An arginine that projects from a target helix toward acidic side chains of the binder was the most distinctive residue of the site examined here. The target was a PadR family transcriptional regulator from Actinomycetes, or possibly one domain of it, and the binder was a 73-residue minibinder. Every structure and binding outcome described here was computed, and none was measured.

Target sequence: MVHDVPGAGHLGVERRTEAGAAAAPRHTLSLTAEGCAELRRRLAAPTDVDIRDGSRFFVLLAFLAHLADPAAQATVLQRRLDFLSGPASFFHAGNRPLRAEDQPDPFRRGMLTIARAQSRAEKRWLTDTIAELRS

Starting binder sequence: MSRYRRKVREVIEKFSDEVKSVRSREDKEELADWLFNQVYALIKGEEGKPVSAEAIREINRIIEEELDELLRR

A model of the two together, with the target as the first chain:
Amino acid sequence: MVHDVPGAGHLGVERRTEAGAAAAPRHTLSLTAEGCAELRRRLAAPTDVDIRDGSRFFVLLAFLAHLADPAAQATVLQRRLDFLSGPASFFHAGNRPLRAEDQPDPFRRGMLTIARAQSRAEKRWLTDTIAELRS
Amino acid sequence: MSRYRRKVREVIEKFSDEVKSVRSREDKEELADWLFNQVYALIKGEEGKPVSAEAIREINRIIEEELDELLRR
Repeated sequence: MVHDVPGAGHLGVERRTEAGAAAAPRHTLSLTAEGCAELRRRLAAPTDVDIRDGSRFFVLLAFLAHLADPAAQATVLQRRLDFLSGPASFFHAGNRPLRAEDQPDPFRRGMLTIARAQSRAEKRWLTDTIAELRS
Repeated sequence: MSRYRRKVREVIEKFSDEVKSVRSREDKEELADWLFNQVYALIKGEEGKPVSAEAIREINRIIEEELDELLRR
């Protein structure tokens, strides 16, 4: 009852395209595991732009399930929550609130109003989801 | 009184002019979001670590209570 050790053959394994389970392939576990690990590393350590840019953050959210680690998922979400809640956020001028009433025209007022509503909804979802992931 | 309630009251007092200016509009949610961000930054700065979700919920609850009192009466 000797089992074979997969060859250390250099990466370029092409079996698989294949075929039946019996044969070749057990698609090499090492390539799949390595690919998954790399994806998880990237998801666990997003760039600052991935956190601060709403579109980039949405892309990150779309794949975050692949991280498969609730604590790591919560940590990524916490970074976004910290950004939305901090002084670098869109809603402050220094240590003072930006107010819709103080905007110079109705279109800038609308931008602030809309962005604030979006941020409020996102912060609520982030808070609840982080708590669930850490429970 | 909890340390979070003390922080909320400190922020309201420190920025009373800004808080009063929103009174003419009576937008509790906008004011609550602004107060939360101020308190969050203070606590994060003091503790040097992320504010827990449980603390966030407590702070929001306290802000709602304090605003209800200020804006109702």

In the starting model, that arginine, target Arg120, formed salt bridges with Glu29 and Asp33 on binder helix 3. Further along this helix, Trp34 packed against target Pro97, Tyr40 hydrogen-bonded to target Gln78 and Asp82, and Lys44 paired with target Asp82. Binder helix 4 met target Leu81, Thr127, Asp128 and Ala131. Each variant carried one edit to the binder and was compared with the reference, meaning the best design up to that point, initially the starting sequence.

Variant Glu29Asp had a predicted target affinity similar to that of the reference. The shorter acid on helix 3 gave up the salt bridge to target Arg120 and packed against that residue instead. This particular ion pair therefore appeared dispensable, perhaps because binder Asp33 also engaged the arginine. The edit was not kept.

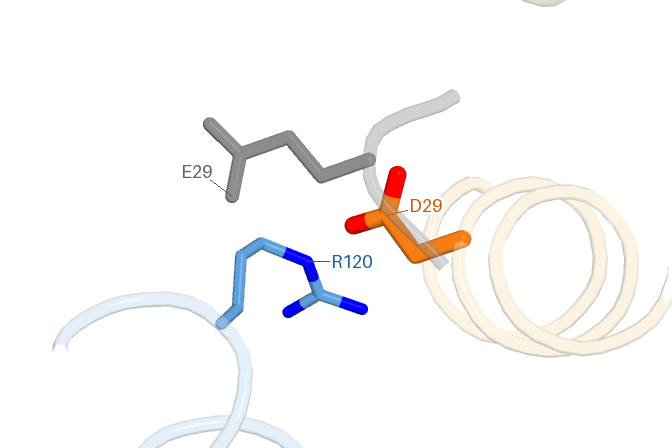
Glu29Asp beside target Arg120, with the old side chain in gray, the new one in orange and target residues in blue. In every panel, a dashed line is a polar contact in that particular model; the text goes by what most predictions agree on, which may be fewer bonds.

Introduced into the reference, Tyr40Ser produced a predicted loss in binding and was rejected. The tyrosine on helix 3 had hydrogen-bonded to target Gln78 and Asp82 and packed against Asp82 and Ser85. The serine variant could not be placed on the target with confidence, so its contacts were uncertain. Serine retains a hydroxyl but was probably too short to span the same gap.

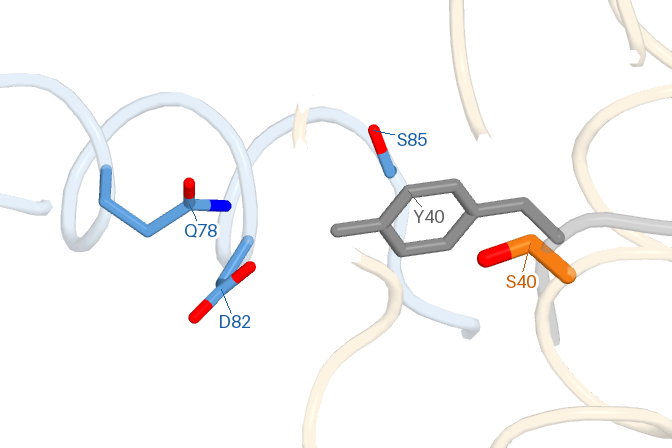
Tyr40Ser with target Gln78, Asp82 and Ser85.

In the binder carrying Arg57Leu, computed affinity was conserved. This helix 4 position exchanged a salt bridge with target Asp128 for packing against Thr127, while binder Glu30 lost its salt bridge with target Arg116. The new nonpolar contact may have offset the lost charge pairing. Arg57 was retained.

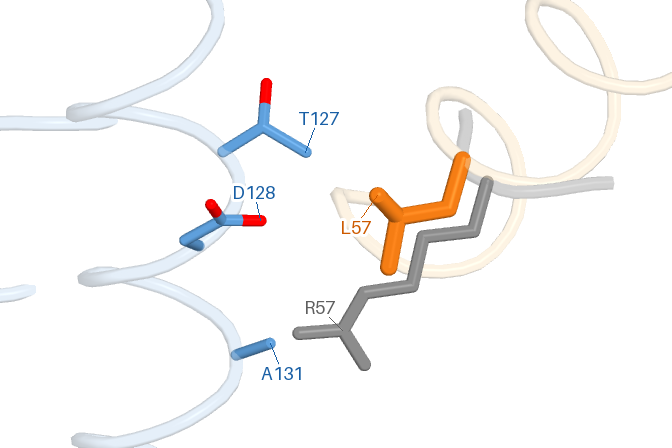
Arg57Leu with target Thr127, Asp128 and Ala131.

For the Phe36Glu variant, modelled binding to the target improved. The phenylalanine on helix 3 had only grazed target Ser85 and Lys123, whereas the glutamate formed a salt bridge with Lys123. Binder Glu29 gained packing and a backbone hydrogen bond with target Arg120, and binder Val51 gained a backbone hydrogen bond to target Gln78. Binder Asn37 lost its packing on target Ser85, and Tyr40 its hydrogen bond to target Gln78. An acid evidently suited the neighboring lysine better than an underused aromatic ring, and this variant became the reference.

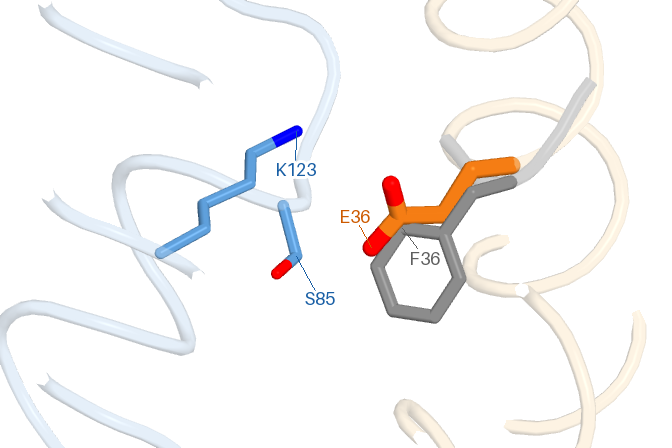
Phe36Glu with target Ser85 and Lys123.

The predicted binding outlook for Glu30Trp was neutral. The glutamate on helix 3 had formed a salt bridge with target Arg116 and a hydrogen bond to the backbone of Ala100. Tryptophan preserved the packing on Arg116, added packing on target Leu98 and hydrogen-bonded to that residue's backbone, while binder Asn37 regained contact with target Ser85. The two sets of interactions seemed comparable in value, and Glu30 stayed.

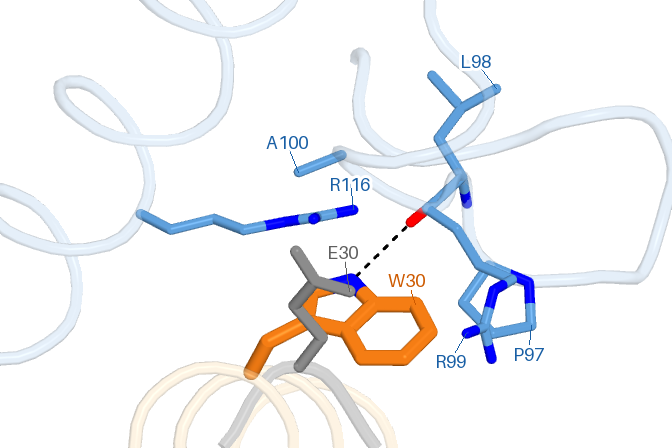
Glu30Trp with target Pro97, Leu98, Arg99, Ala100 and Arg116.

Relative to the reference, Lys44Leu weakened the predicted association with the target. The lysine on helix 3 had paired with target Asp82, but leucine made no persistent contact. Binder Tyr40 gained packing on target Gly86, and binder Ala53 lost packing on target Thr127. A nonpolar side chain was presumably a poorer neighbor for the aspartate than a basic one, and the edit was discarded.

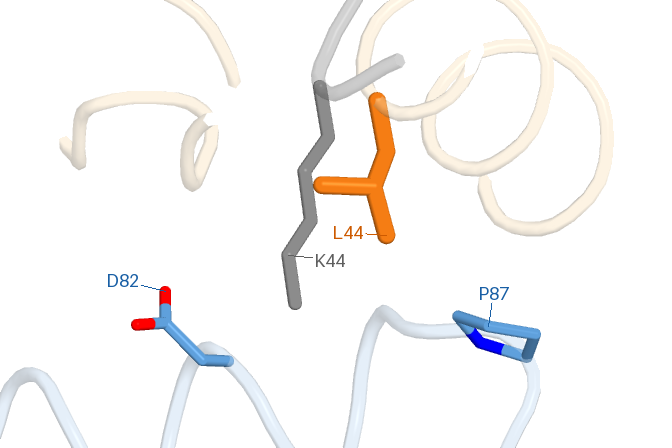
Lys44Leu with target Asp82 and Pro87.

Variant Leu31Ile had a much higher predicted affinity than the reference. Leucine at this helix 3 position had no lasting contact with the target, whereas isoleucine packed against Arg99 in a target loop. The adjacent binder Glu30 gained packing and a salt bridge with the same arginine, and binder Ala53 gained a backbone hydrogen bond to target Gln78. Moving the side-chain branch closer to the backbone may have provided a better surface for the aliphatic part of Arg99, holding its charge near Glu30. The new reference carried Leu31Ile/Phe36Glu.

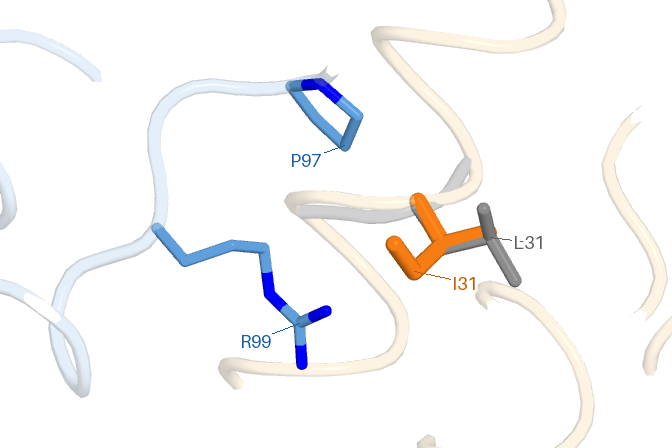
Leu31Ile with target Pro97 and Arg99.

Introduced into the reference, Leu42Ala produced no net change in predicted binding. Neither side chain at this helix 3 position made a sustained contact with the target, which was consistent with a residue lying outside the interface. The edit was not carried forward.

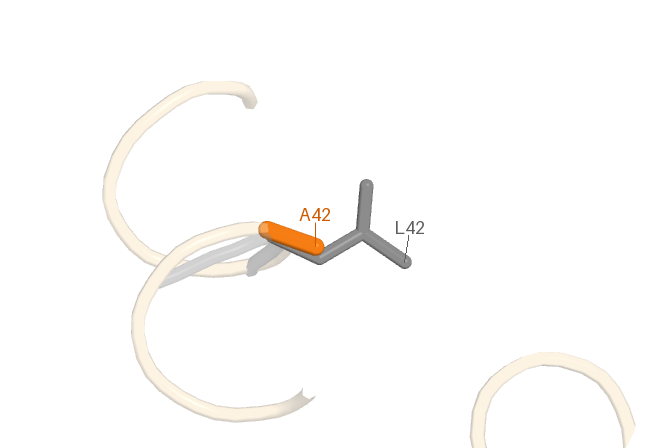
Leu42Ala, with no target residue near enough to be drawn.

In the binder carrying Val51Thr, computed affinity was compromised. This loop residue hydrogen-bonded to target Gln78 through its backbone both before and after the edit. Elsewhere, binder Tyr40 lost its hydrogen bond and packing with target Asp82, and binder Glu29 lost its backbone bond to target Arg120, although binder Asn37 gained packing on target Ser85. The local contact did not explain the result, but a more polar side chain may have altered how the loop supported the helices. Val51 was retained.

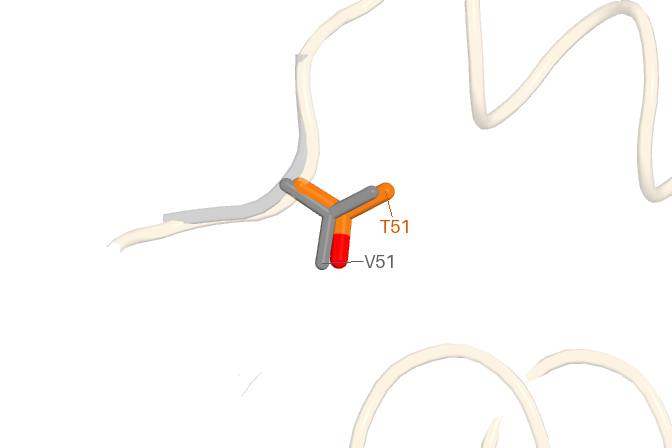
Val51Thr, with no target residue within drawing range.

For the Pro50Glu variant, modelled binding persisted essentially unchanged. The loop proline had packed on target Asp82. Glutamate placed a like charge beside that aspartate, and the salt bridge from binder Lys44 disappeared. Possible compensation came from binder Asp33 pairing with target Lys123, Glu36 hydrogen-bonding to target Ser85, and Arg57 bonding to the backbone of target Thr127. The reference was kept.

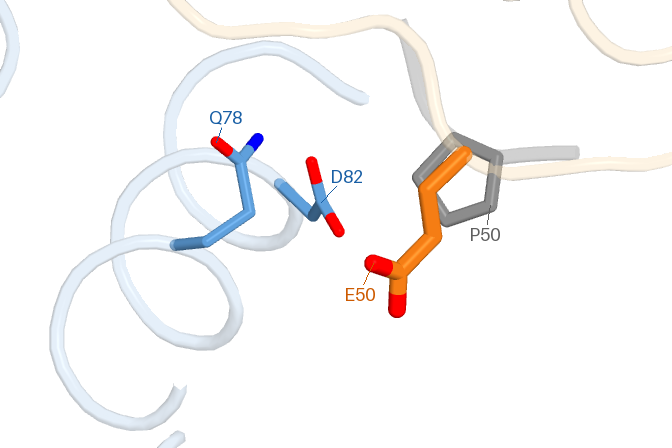
Pro50Glu with target Gln78 and Asp82.

The predicted binding outlook for Ala32Val was strongly negative. Both residues at this helix 3 position made only marginal contact with target Arg120, and the one interaction lost was the backbone hydrogen bond from binder Glu29 to that arginine. The contacts did not account for so large an effect. Added bulk may have disturbed the helix or its approach to the target, and the edit was rejected.

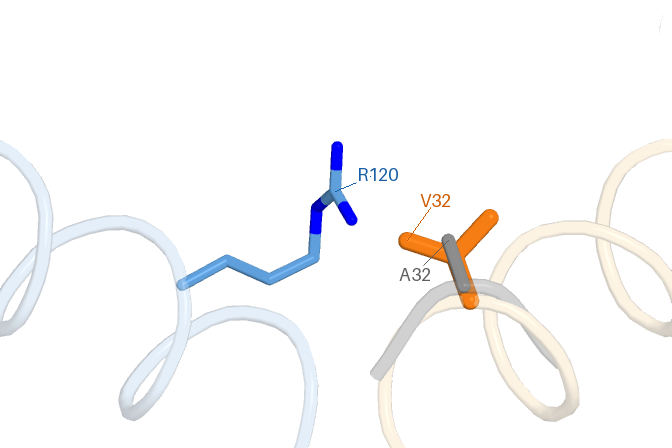
Ala32Val beside target Arg120.

Relative to the reference, Tyr40Arg did not appreciably alter the predicted association. Arginine abandoned the tyrosine's contacts with target Asp82 and Ser85 and hydrogen-bonded to Thr127 instead. Binder Asp33 gained contacts with target Arg116 and Lys123, and binder Asn37 with target Ser85. Losses included Glu29 packing on target Arg120, the Glu36 salt bridge to target Lys123 and the Val51 backbone bond to target Gln78. Unlike serine, arginine was apparently long enough to find another polar partner, but with no net gain Tyr40 remained.

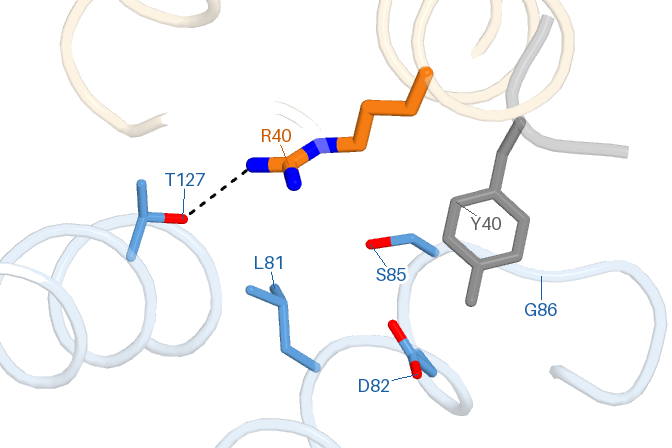
Tyr40Arg with target Leu81, Asp82, Ser85, Gly86 and Thr127.

Variant Asn37Ser had a higher predicted affinity than the reference. The asparagine on helix 3 had skimmed target Leu84, Ser85, Gly86, Ser89, His92 and Lys123 without engaging any firmly, whereas serine packed on Gly86. Binder Glu36 gained packing and a hydrogen bond with target Ser85, and binder Asp33 gained a salt bridge with target Lys123. The smaller residue probably let the helix settle closer, outweighing the loss of the pair between binder Lys44 and target Asp82. The reference became Leu31Ile/Phe36Glu/Asn37Ser.

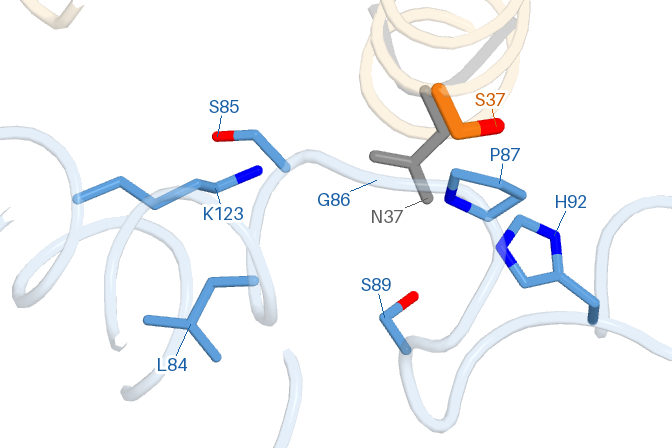
Asn37Ser with target Leu84, Ser85, Gly86, Pro87, Ser89, His92 and Lys123.

Introduced into the reference, Trp34Phe left predicted binding about the same. Both rings on helix 3 packed against target loop residues His92, Asn95, Arg96 and Pro97. With phenylalanine, binder Ile31 also reached target Pro97, and binder Ser37 packed against and hydrogen-bonded to target His92. The smaller aromatic ring thus seemed sufficient for this loop, but the edit was not adopted.

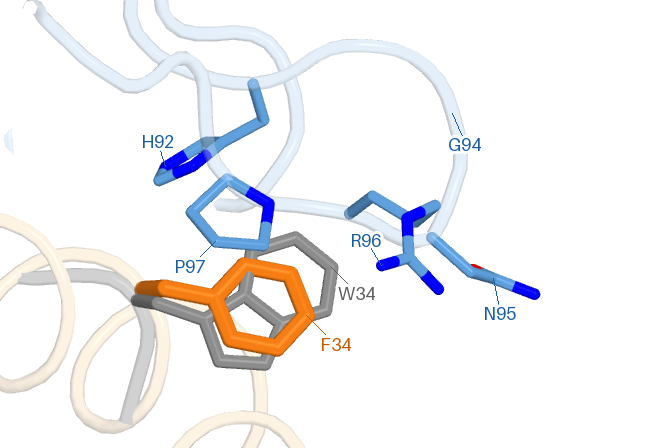
Trp34Phe with target His92, Gly94, Asn95, Arg96 and Pro97.

In the binder carrying Lys44Arg, computed affinity was conserved. Lys44 no longer had a stable target contact in this reference, and arginine established none, although binder Glu18 gained a salt bridge with target Arg96. Together with the earlier leucine variant, this suggested that a basic or polar residue suited the position even without a fixed ion pair. Lys44 was kept.

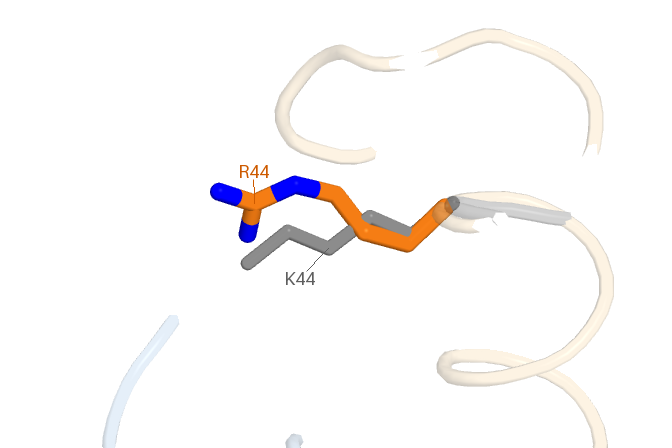
Lys44Arg, with no target residue close enough to be shown.

For the Glu26Asn variant, modelled binding stayed at about the reference level. The glutamate on helix 3 had hydrogen-bonded to target Thr113, while the shorter, neutral asparagine only brushed Ala100 and Thr113. That hydrogen bond apparently contributed little. The reference was unchanged.

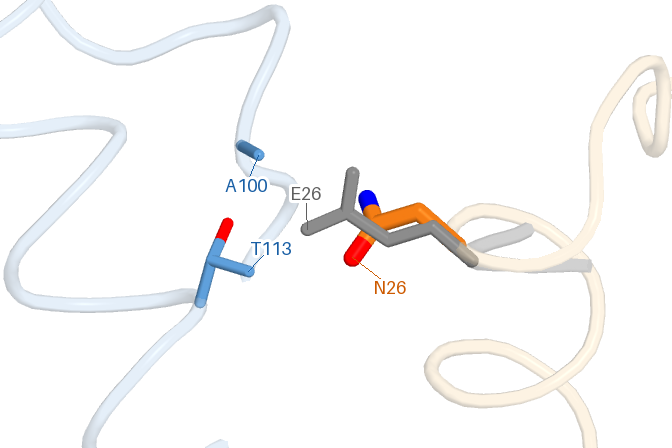
Glu26Asn with target Ala100 and Thr113.

The predicted binding outlook for Tyr40Phe was negative. Phenylalanine preserved the packing on target Asp82, Ser85 and Gly86 but lacked the hydroxyl that had bonded to Asp82, and a new hydrogen bond between binder Ser37 and target His92 did not compensate. Considered with the serine and arginine variants, this implied that position 40 needed both length and a polar tip. The edit was discarded.

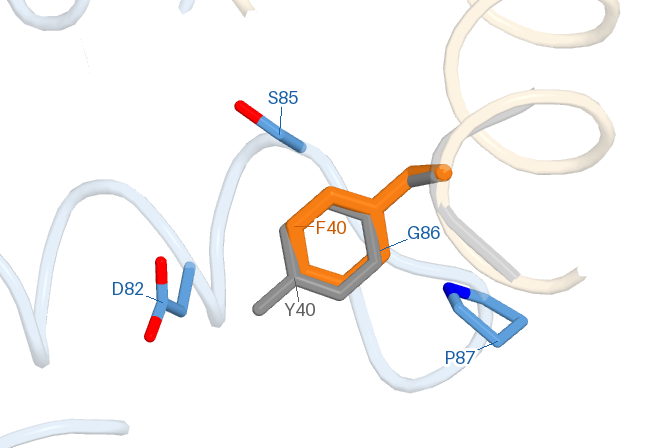
Tyr40Phe with target Asp82, Ser85, Gly86 and Pro87.

Relative to the reference, Ala32Leu weakened the predicted association. Leucine packed on target Arg120, which alanine had scarcely reached, and binder Glu36 gained a salt bridge with that arginine. However, Glu36 lost its hydrogen bond and packing with target Ser85, and binder Ile56 also lost contact with that serine. As with valine, extra bulk may have displaced helix 3, and Ala32 was retained.

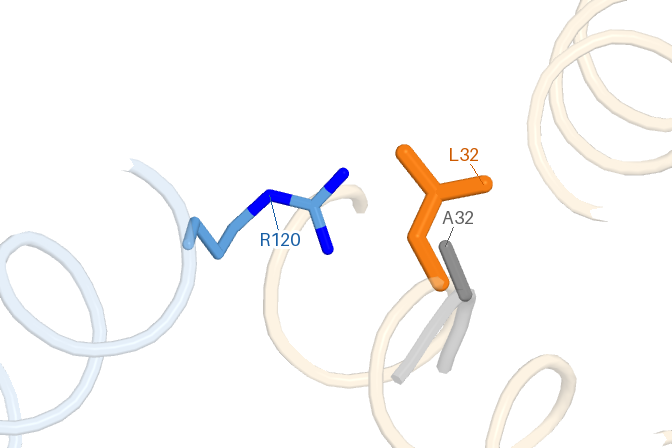
Ala32Leu beside target Arg120.

The best design overall was Leu31Ile/Phe36Glu/Asn37Ser. Its predicted binding was far stronger than that of the starting design, and its interface was modelled with confidence.

Final binder sequence: MSRYRRKVREVIEKFSDEVKSVRSREDKEEIADWLESQVYALIKGEEGKPVSAEAIREINRIIEEELDELLRR

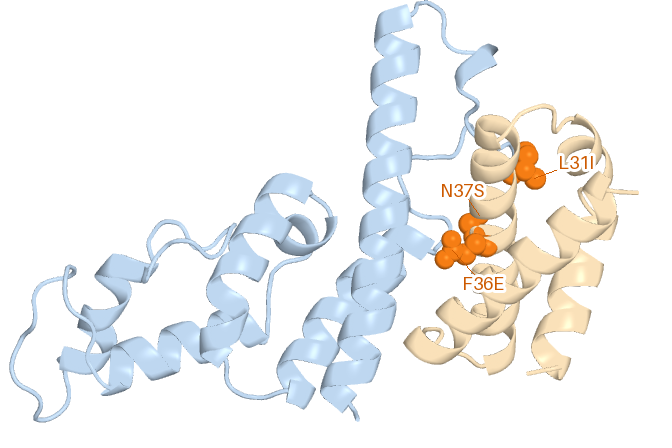
The final complex, with the target in pale blue, the binder in pale orange and the side chains that differ from the start as orange spheres.

The predictions favored a binder whose helix 3 presented acids to the target's basic residues: Glu30 to Arg99, Asp33 to Arg116, Arg120 and Lys123, and Glu36 to Lys123. Alongside these, they favored isoleucine at position 31 against target Arg99, an aromatic ring at 34 against the target loop from His92 to Pro97, and small residues at 32 and 37. Position 40 called for a long side chain with a polar tip, such as tyrosine bonding to target Asp82. The backbones of binder Val51 and Ala53 engaged target Gln78, while Ile56 covered target Leu81 and Ser85, although positions 53 and 56 were never edited, nor was 33. The substitutions tried at 26, 29, 30, 42, 50 and 57 were tolerated. The predictions argued against enlarging Ala32, shortening Tyr40 or removing its hydroxyl, placing leucine at 44, and replacing Val51 with threonine.